The target is a BolA family transcriptional regulator from Alphaproteobacteria, possibly one domain of the full protein.

Target sequence: MNRDSRKERIEKTLQSFFSPKLLIVRDDSKKHEGHNQIGEHEKETHFYIQMRLNDHKTTNKVNLHRKVYSLLNSEFSSGLHALELDIKSI
Starting binder, a nanobody, numbered sequentially like the target: EVQLQASGGGLVQAGGSLRLSCAASGRITNRYVFAWFRQAPGKEREFVTAILWSDGVPSYTDSVKGRFTISRDNAKNTVYLEMNSLKPEDTAVYYCATYESRGPTKIVTESTMKYWGQGTQVTVSS

Folding the sequences together gives this model.
């Protein structure tokens, strides 16, 4: 039994790998209109992630996005539908 | 212990500007994160902006980017929110909040905030 929410798991995963200076993980599931107005309510399906990295190196933004998706592959397998990413180096 | 006093709210016409202040009492170390949240009538409180006390690095929610600016004044232990190009949708009670991070990563979410100021009302008329 996993007591962490998906939000908490994402926070821990990204903090562990990137050690970002600033991290925001926001559950945006309520902002999405669905055709499931009567059926089961899925939770924690859409996230916005803002991450500001400590920077002393040039970093390719495409590779950062790909790495985030890779790190969160298990979440996509268990109900995560979409991410919106705002990643920058400081 | 930290106490926060938010001020500067008021009534303004759409397109106008306001400046909110959040004065902190107590010891503010470089590990603190300050944030503004807002709550419109009938809605959940939502994140607006944050600033790292150490170096002034800001973060903004998408809907206020380019219109709002957060800053801090270390000498006055005060965080400011300059709000420009205000829209009726910005009408809300604005709350400042803070916490002292225990690690190198500053996680910014409502649940991490430890100290909350009393809100200040911002009303934007059309």
């Amino acid at each position: 039994m996993n007591r962490d929410s998906r939000k908490e798991r994402i926070e821990k995963t990204l903090q562990s790998f990137f050690s970002p200076k600033l991290l925001i993980v926001r559950d945006d599931s309520k902002k999405h209109e669905g055709h499931n107005q009567i059926g089961e309510h899925e939770k924690e399906t859409h996230f916005y992630i803002q991450m500001r990295l400590n920077d002393h190196k040039t970093t390719n933004k495409v590779n950062l996005h790909r790495k985030v998706y890779s790190l969160l592959n298990s979440e996509f397998s268990s109900g995560l539908h979409a991410l919106e990413l705002d990643i920058k180096s400081i | 212990e930290v106490q926060l006093q938010a001020s500067g709210g008021g009534l303004v016409q759409a397109g106008g500007s306001l400046r909110l202040s959040c004065a902190a009492s107590g010891r503010i170390t470089n590990r603190y994160v300050f944030a503004w949240f807002r709550q419109a009538p009938g809605k959940e409180r939502e994140f607006v902006t944050a600033i790292l006390w150490s170096d002034g690095v800001p973060s903004y929610t998408d809907s206020v980017k380019g219109r709002f600016t957060i800053s801090r004044d270390n000498a006055k232990n005060t965080v400011y929110l300059e709000m420009n190009s205000l829209k009726p949708e910005d009408t809300a009670v604005y709350y400042c909040a803070t916490y002292e991070s225990r690690g190198p990563t500053k996680i910014v979410t409502e649940s991490t905030m430890k100290y909350w100021g009393q809100g200040t009302q911002v009303t934007v008329s059309s």

Structures and outcomes alike are computed, not measured: each change in binding reflects how favorably a structure prediction model rates that variant's interface.

## Mutant 1: Val108Gln

Q: The baseline, meaning the best design so far, is the starting binder. Its Val108, in CDR3, rests against target Leu22 and Ile24 and pairs backbone to backbone with target Leu23. What is the net effect on binding when the baseline is altered to give the Val108Gln mutant?

A: A large net loss in predicted binding, so the baseline stays. The model can't place this mutant on the target with confidence. Probably a polar Gln side chain is a poor partner for greasy Leu22 and Ile24.

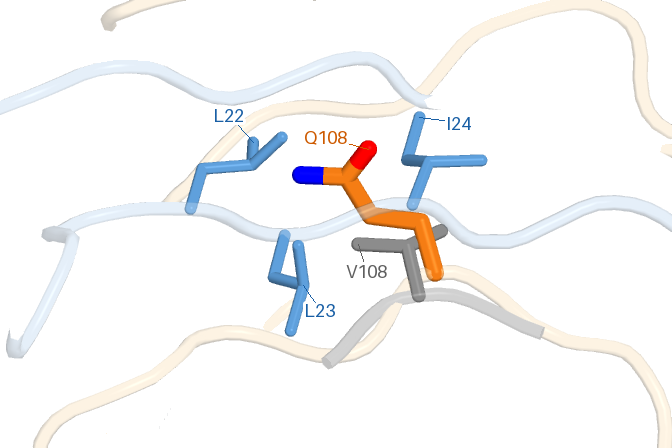
Val108Gln beside target Leu22, Leu23 and Ile24, with the old side chain gray, the new one orange and the target blue. In every panel, a dashed line is a polar contact in that particular model; the text counts only contacts that most of the models share.

## Mutant 2: Ser59Asn/Ile107Asp

Q: Ser59, in CDR2, touches target Leu22 and hydrogen-bonds to Gln50. Ile107, in CDR3, lies against target Leu23. Will Ser59Asn/Ile107Asp let the binder engage the target more strongly?

A: No, far less strongly, by prediction, and the baseline is unchanged. Again there is no trustworthy pose. Asp107 would put a charge where an oily side chain met Leu23, a likely problem, but the pair doesn't show which mutation does the harm.

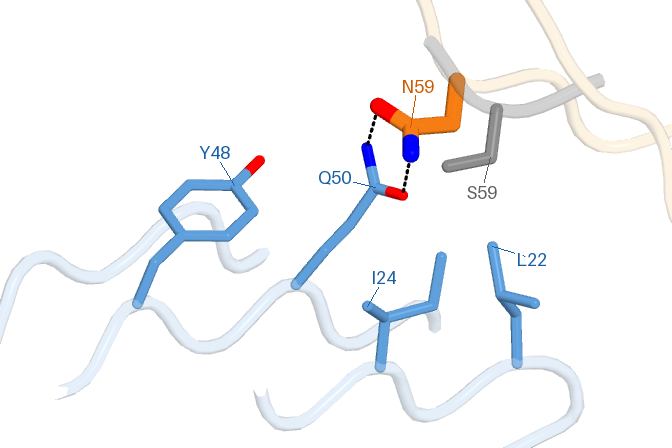
Ser59Asn beside target Leu22, Ile24, Tyr48 and Gln50.

## Mutant 3: Lys106Phe

Q: Lys106, in CDR3, meets the target through its backbone, which hydrogen-bonds with the backbones of target Lys21 and Leu23. I'm tempted to drop Lys106Phe from the panel. Would that mean missing a better binder?

A: Yes, keep it; it is predicted to bind far better, and it becomes the new baseline. Phe106 keeps both backbone hydrogen bonds. One plausible reason is charge: Lys106 put a positive side chain near the target's own Lys21, and Phe removes it. Nearby, Val57 now touches target Arg52 instead of Ile90.

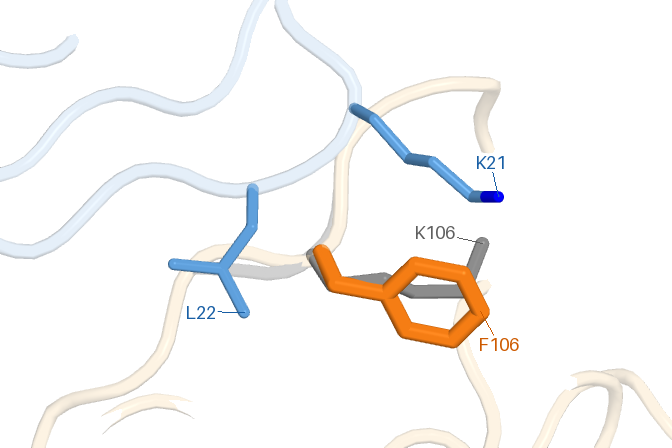
Lys106Phe beside target Lys21 and Leu22.

## Mutant 4: Tyr32Phe/Ser59Asn

Q: Tyr32, in CDR1, has no steady contact with the target. Ser59 still touches target Leu22 and hydrogen-bonds to Gln50. Judge the Tyr32Phe/Ser59Asn mutant: does binding to the target drop?

A: Yes, the model expects a drop, and the Lys106Phe baseline stands. Phe32 still touches nothing. Asn59 sits against Leu22 and Gln50 but no longer hydrogen-bonds to Gln50, which may account for the loss.

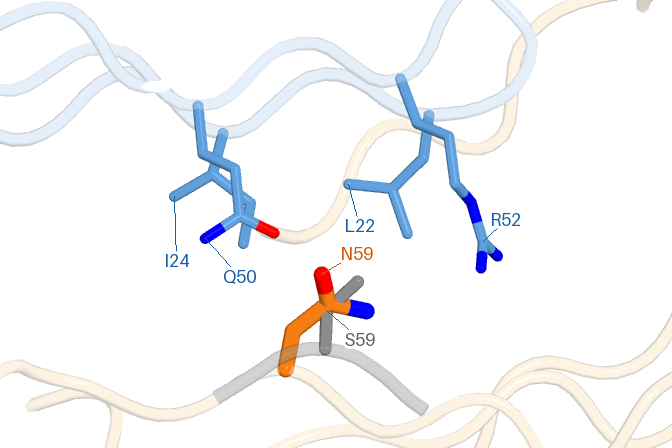
Ser59Asn beside target Leu22, Ile24, Gln50 and Arg52.

## Mutant 5: Tyr32Phe/Leu52Ile

Q: Here Tyr32Phe returns with a CDR2 mutation. Leu52 lies against target Lys21; Tyr32 has no steady contact. What is the net effect on binding when the baseline is altered to give the Tyr32Phe/Leu52Ile mutant?

A: No clear net effect is predicted, so the baseline stays. Ile52 keeps the contact with Lys21, as might be expected from a side chain of the same size and greasiness. Val57 loses its touch on target Arg52, at no visible cost.

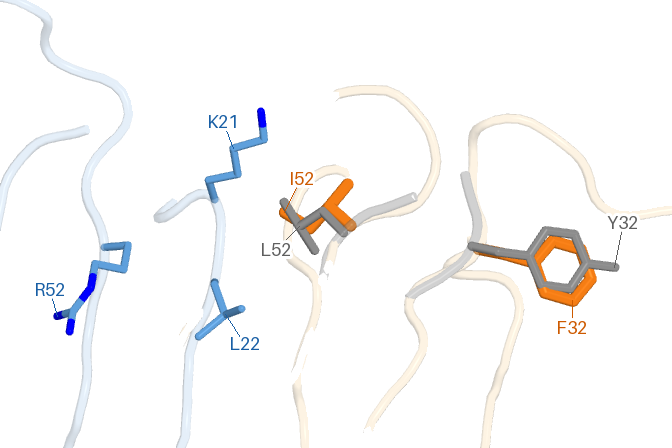
Tyr32Phe and Leu52Ile, with target Lys21, Leu22 and Arg52.

## Mutant 6: Val57Phe/Ser59Asn

Q: Val57, in CDR2, touches target Arg52, and Ser59 has its contact with Leu22 and its hydrogen bond to Gln50. Will Val57Phe/Ser59Asn let the binder engage the target more strongly?

A: No, much less strongly, the model predicts; the baseline is kept. Phe57 reaches both Arg52 and Ile90, yet Asn59 keeps only Leu22. The lost hydrogen bond to Gln50 is a likely part of the cost, though the two mutations can't be separated here.

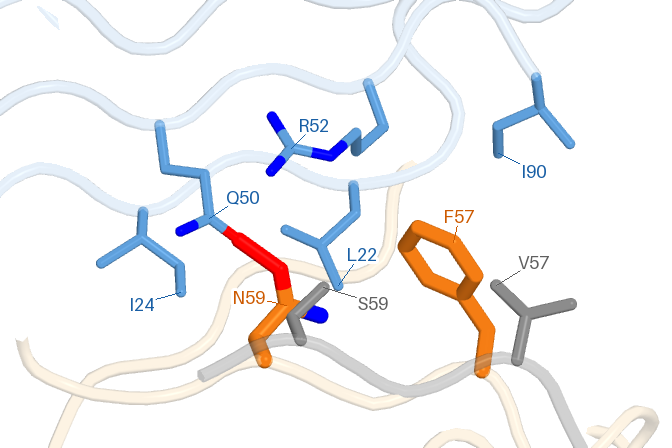
Val57Phe and Ser59Asn, with target Leu22, Ile24, Gln50, Arg52 and Ile90.

## Mutant 7: Val57Phe

Q: Now Val57Phe comes alone, replacing a small side chain that touches target Arg52. I'm tempted to drop it from the panel. Would that mean missing a better binder?

A: No, drop it from this baseline; predicted binding declines. Phe57 again touches Arg52 and adds Ile90. The contacts don't explain the loss, a reminder that more contact is not always better.

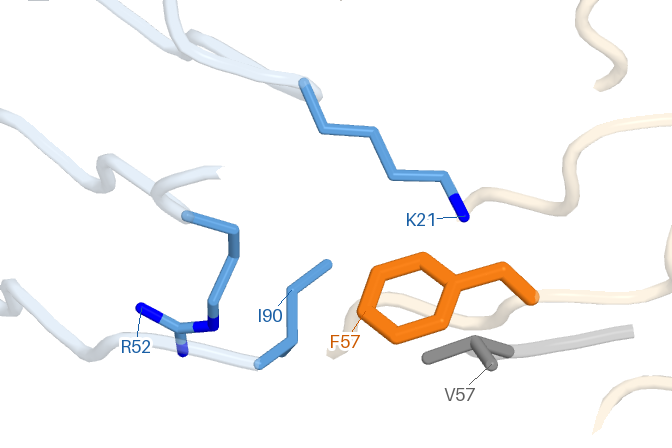
Val57Phe beside target Lys21, Arg52 and Ile90.

## Mutant 8: Ser59Asn

Q: Ser59Asn is also tried alone, at the CDR2 position that touches target Leu22 and hydrogen-bonds to Gln50. Judge the mutant: does binding to the target drop?

A: Yes, it is predicted to drop, and the baseline holds. This time Asn59 keeps the hydrogen bond to Gln50 as well as the contact with Leu22, so a missing bond can't be the whole story. Asn is bulkier than Ser, and the neighboring framework residue Tyr60 loses its backbone hydrogen bond to Gln50, perhaps through crowding.

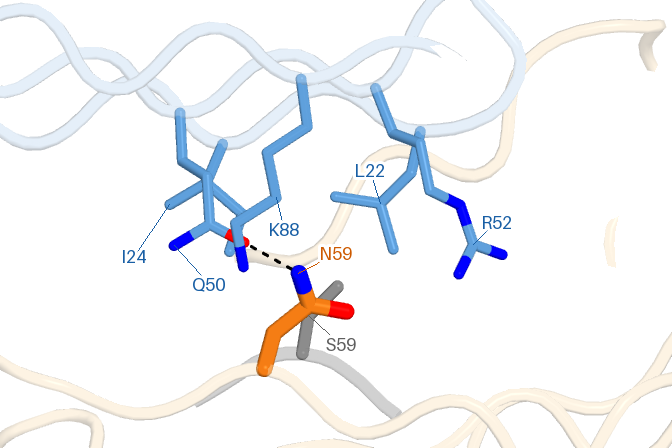
Ser59Asn beside target Leu22, Ile24, Gln50, Arg52 and Lys88.

## Mutant 9: Phe106Leu/Val108Ile

Q: Phe106 holds the backbones of target Lys21 and Leu23 through its own backbone. Val108 lies against Leu22 and Ile24 and pairs with Leu23's backbone. What is the net effect on binding when the baseline is altered to give the Phe106Leu/Val108Ile mutant?

A: A large net loss in predicted binding, with no reliable pose, so the baseline stays. Both replacements are still greasy, so polarity is not the issue. Losing the aromatic ring at 106 may matter, but this pair can't prove it.

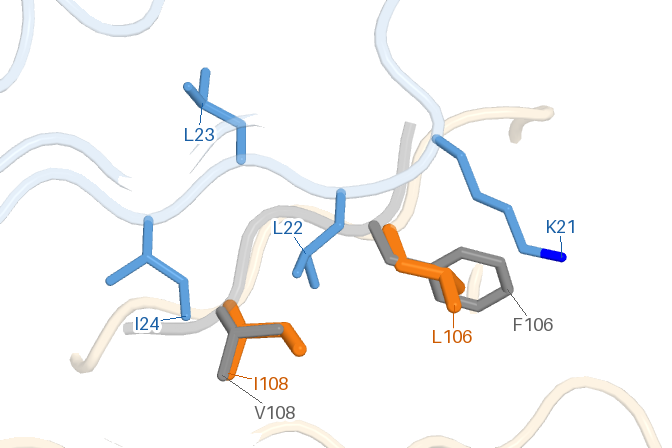
Phe106Leu and Val108Ile, with target Lys21, Leu22, Leu23 and Ile24.

## Mutant 10: Leu52Ile/Val57Phe

Q: Two CDR2 mutations seen before now come together. Leu52 touches target Lys21, and Val57 touches Arg52. Will Leu52Ile/Val57Phe let the binder engage the target more strongly?

A: Yes, more strongly, by prediction, and this mutant becomes the baseline. Ile52 stays on Lys21, while Phe57 spans Lys21, Arg52 and Ile90. The broad aromatic ring probably covers more of this patch than Val could. Since Val57Phe alone fell short, the gain seems to belong to the combination.

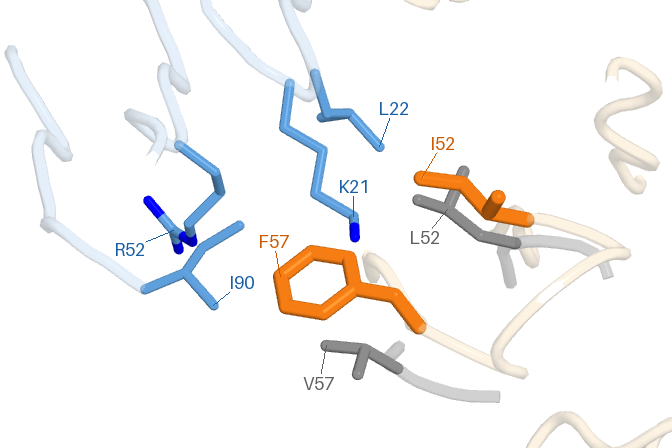
Leu52Ile and Val57Phe, with target Lys21, Leu22, Arg52 and Ile90.

## Mutant 11: Gly103Ser/Thr109Gly

Q: Both positions are in CDR3. Gly103 has no steady contact with the target, while Thr109 hydrogen-bonds to target Lys7. I'm tempted to drop Gly103Ser/Thr109Gly from the panel. Would that mean missing a better binder?

A: Yes, keep it; the model expects better binding, and the baseline moves here. Ser103 gains a hydrogen bond to target Gln15, and Gly109 gives up the one to Lys7. The new polar contact may outweigh the lost one, but the two mutations are never tested apart.

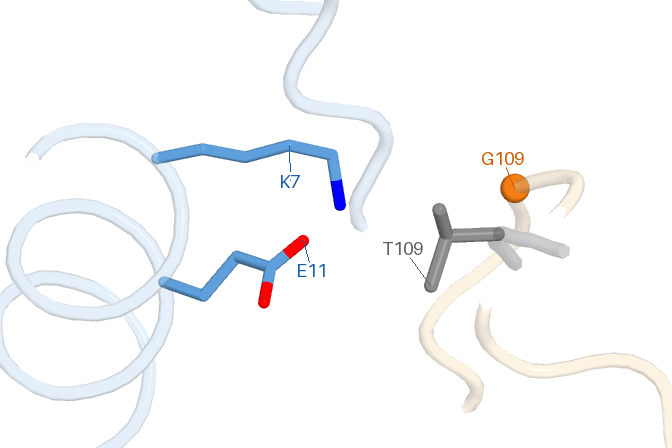
Thr109Gly beside target Lys7 and Glu11.

## Mutant 12: Ser59Asn/Val108Ile

Q: Ser59 touches target Leu22 and hydrogen-bonds to Gln50; Val108 covers Leu22 and Ile24 and pairs with Leu23's backbone. Judge the Ser59Asn/Val108Ile mutant: does binding to the target drop?

A: No, it is predicted to hold about steady, and the baseline stays. Both new residues keep all of those contacts. Ile is only slightly larger than Val and just as greasy, which likely suits Leu22 and Ile24.

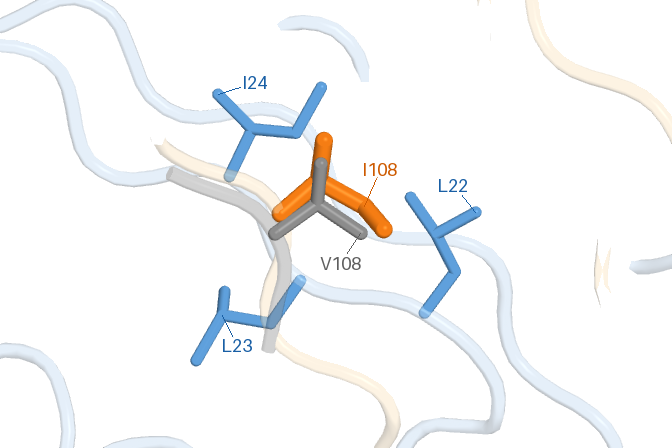
Val108Ile beside target Leu22, Leu23 and Ile24.

## Mutant 13: Thr105Ser

Q: Thr105, in CDR3, lies against target Gln15 and Pro20, and its side chain hydrogen-bonds to Pro20's backbone. What is the net effect on binding when the baseline is altered to give the Thr105Ser mutant?

A: Almost none, by prediction, so the baseline stays. Ser105 keeps the bond to Pro20's backbone and adds one to Gln15, while Ser103 loses its own bond to Gln15. That looks like an even trade between two hydroxyl side chains.

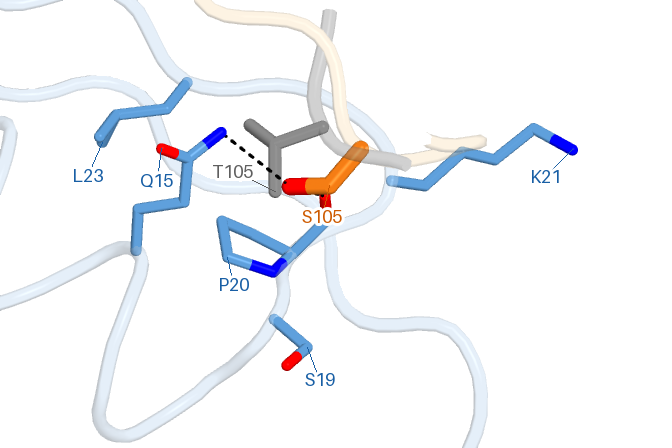
Thr105Ser beside target Gln15, Ser19, Pro20, Lys21 and Leu23.

## Mutant 14: Ser111Asn

Q: Ser111, near the end of CDR3, only grazes target Lys7. Will Ser111Asn let the binder engage the target more strongly?

A: No, about as strongly, the model suggests, and the baseline is unchanged. Asn111 has no steady contact. With so little touching here to begin with, there is probably little to lose.

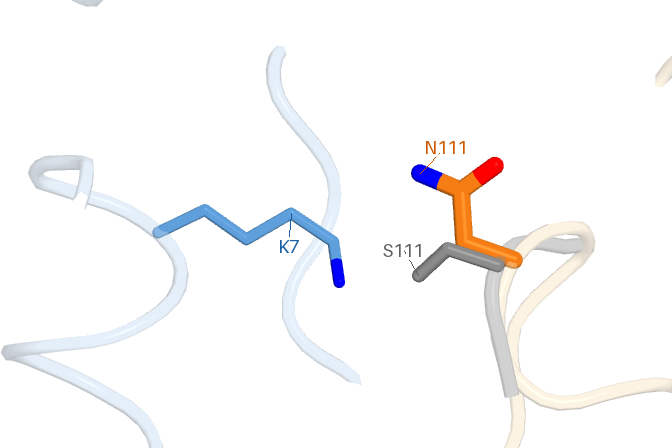
Ser111Asn beside target Lys7.

## Mutant 15: Ile52Met/Phe106Ile

Q: Ile52 lies against target Lys21, and Phe106 holds the backbones of Lys21 and Leu23. I'm tempted to drop Ile52Met/Phe106Ile from the panel. Would that mean missing a better binder?

A: No, drop it; predicted binding falls sharply. Met52 loses its steady contact with Lys21. Ile106 keeps the backbone bonds and touches Leu22, but Val108 lets go of Leu22. The flexible Met side chain may settle less well than Ile, though the blame can't be divided.

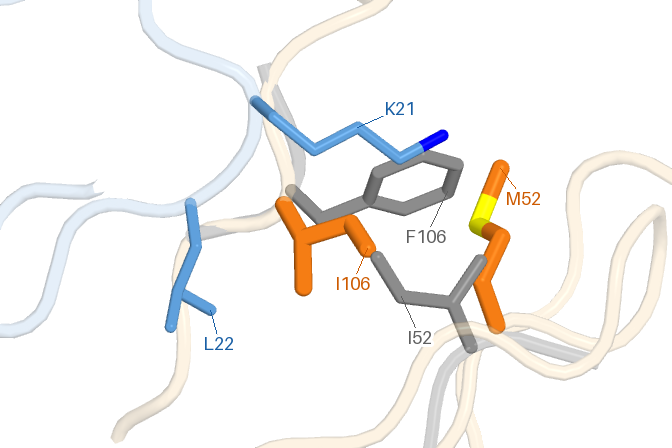
Ile52Met and Phe106Ile, with target Lys21 and Leu22.

## Mutant 16: Ile52Tyr/Ser59Trp

Q: Two large aromatics enter CDR2. Ile52 touches target Lys21; Ser59 touches Leu22 and hydrogen-bonds to Gln50. Judge the Ile52Tyr/Ser59Trp mutant: does binding to the target drop?

A: Yes, it drops steeply in the model, and the baseline stays. Tyr52 has only a faint contact with Lys21. Trp59 spreads over Leu22, Gln50 and Arg52 but loses the hydrogen bond, while Phe47 loses Ile24 and Phe57 loses Arg52. Too much bulk is the likely reason.

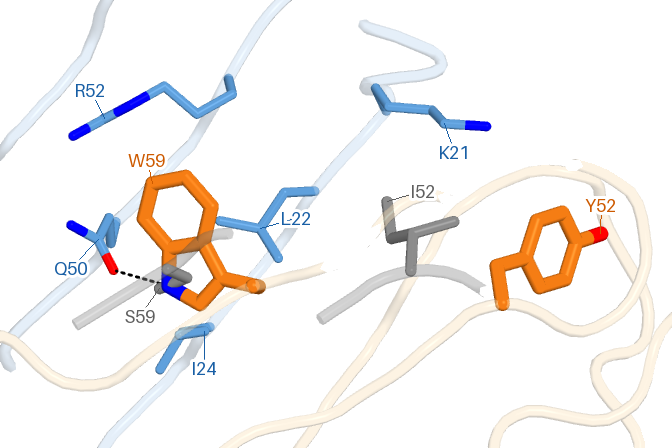
Ile52Tyr and Ser59Trp, with target Lys21, Leu22, Ile24, Gln50 and Arg52.

## Mutant 17: Asp55Gly

Q: Asp55, in CDR2, forms a salt bridge with target Lys21. What is the net effect on binding when the baseline is altered to give the Asp55Gly mutant?

A: A large net loss in predicted binding. Gly55 has no side chain to offer Lys21, so the salt bridge disappears, which is the likely cause. Ile52 also loses Lys21, and Phe57 loses Arg52.

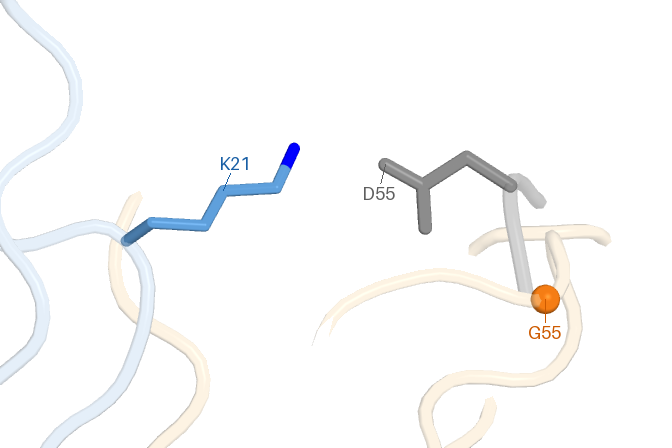
Asp55Gly beside target Lys21.

## The final design

The best design is therefore the baseline set by mutant 11. It carries Leu52Ile, Val57Phe, Gly103Ser, Lys106Phe and Thr109Gly, and is predicted to bind far better than the start.

Final binder: EVQLQASGGGLVQAGGSLRLSCAASGRITNRYVFAWFRQAPGKEREFVTAIIWSDGFPSYTDSVKGRFTISRDNAKNTVYLEMNSLKPEDTAVYYCATYESRSPTFIVGESTMKYWGQGTQVTVSS

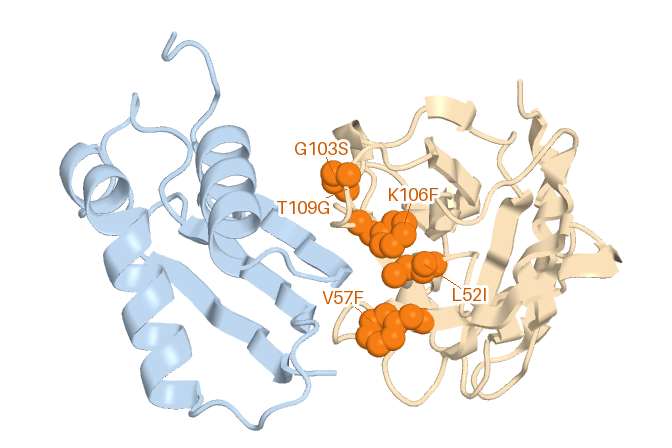
The whole final complex, target pale blue and binder pale orange, with the side chains that differ from the start as orange spheres.

## What this target wants from a binder

The predictions favor a CDR3 that runs along target Lys21 to Ile24. Position 108 wants a compact, greasy side chain: Val works, Ile is tolerated alongside Ser59Asn, and Gln fails. Position 106 favors Phe over Lys; Leu and Ile appear only in losing pairs, so the case against them is suggestive. Ser or Thr serves at 105.

In CDR2, keep an acid at 55 for target Lys21. Position 52 suits Leu or Ile, while Met and Tyr come only with losing pairs. Phe57 is favored together with Ile52, not with Leu52. Small Ser59 is the safest choice: Asn lowers predicted binding alone, though it is neutral in one later pair, and Trp fails in company.

Avoid polar side chains against Leu22 and Ile24, oversized ones at 59, and any change that costs the salt bridge to Lys21. Treat Ser103 and Gly109 as a pair, since their effects are not separated.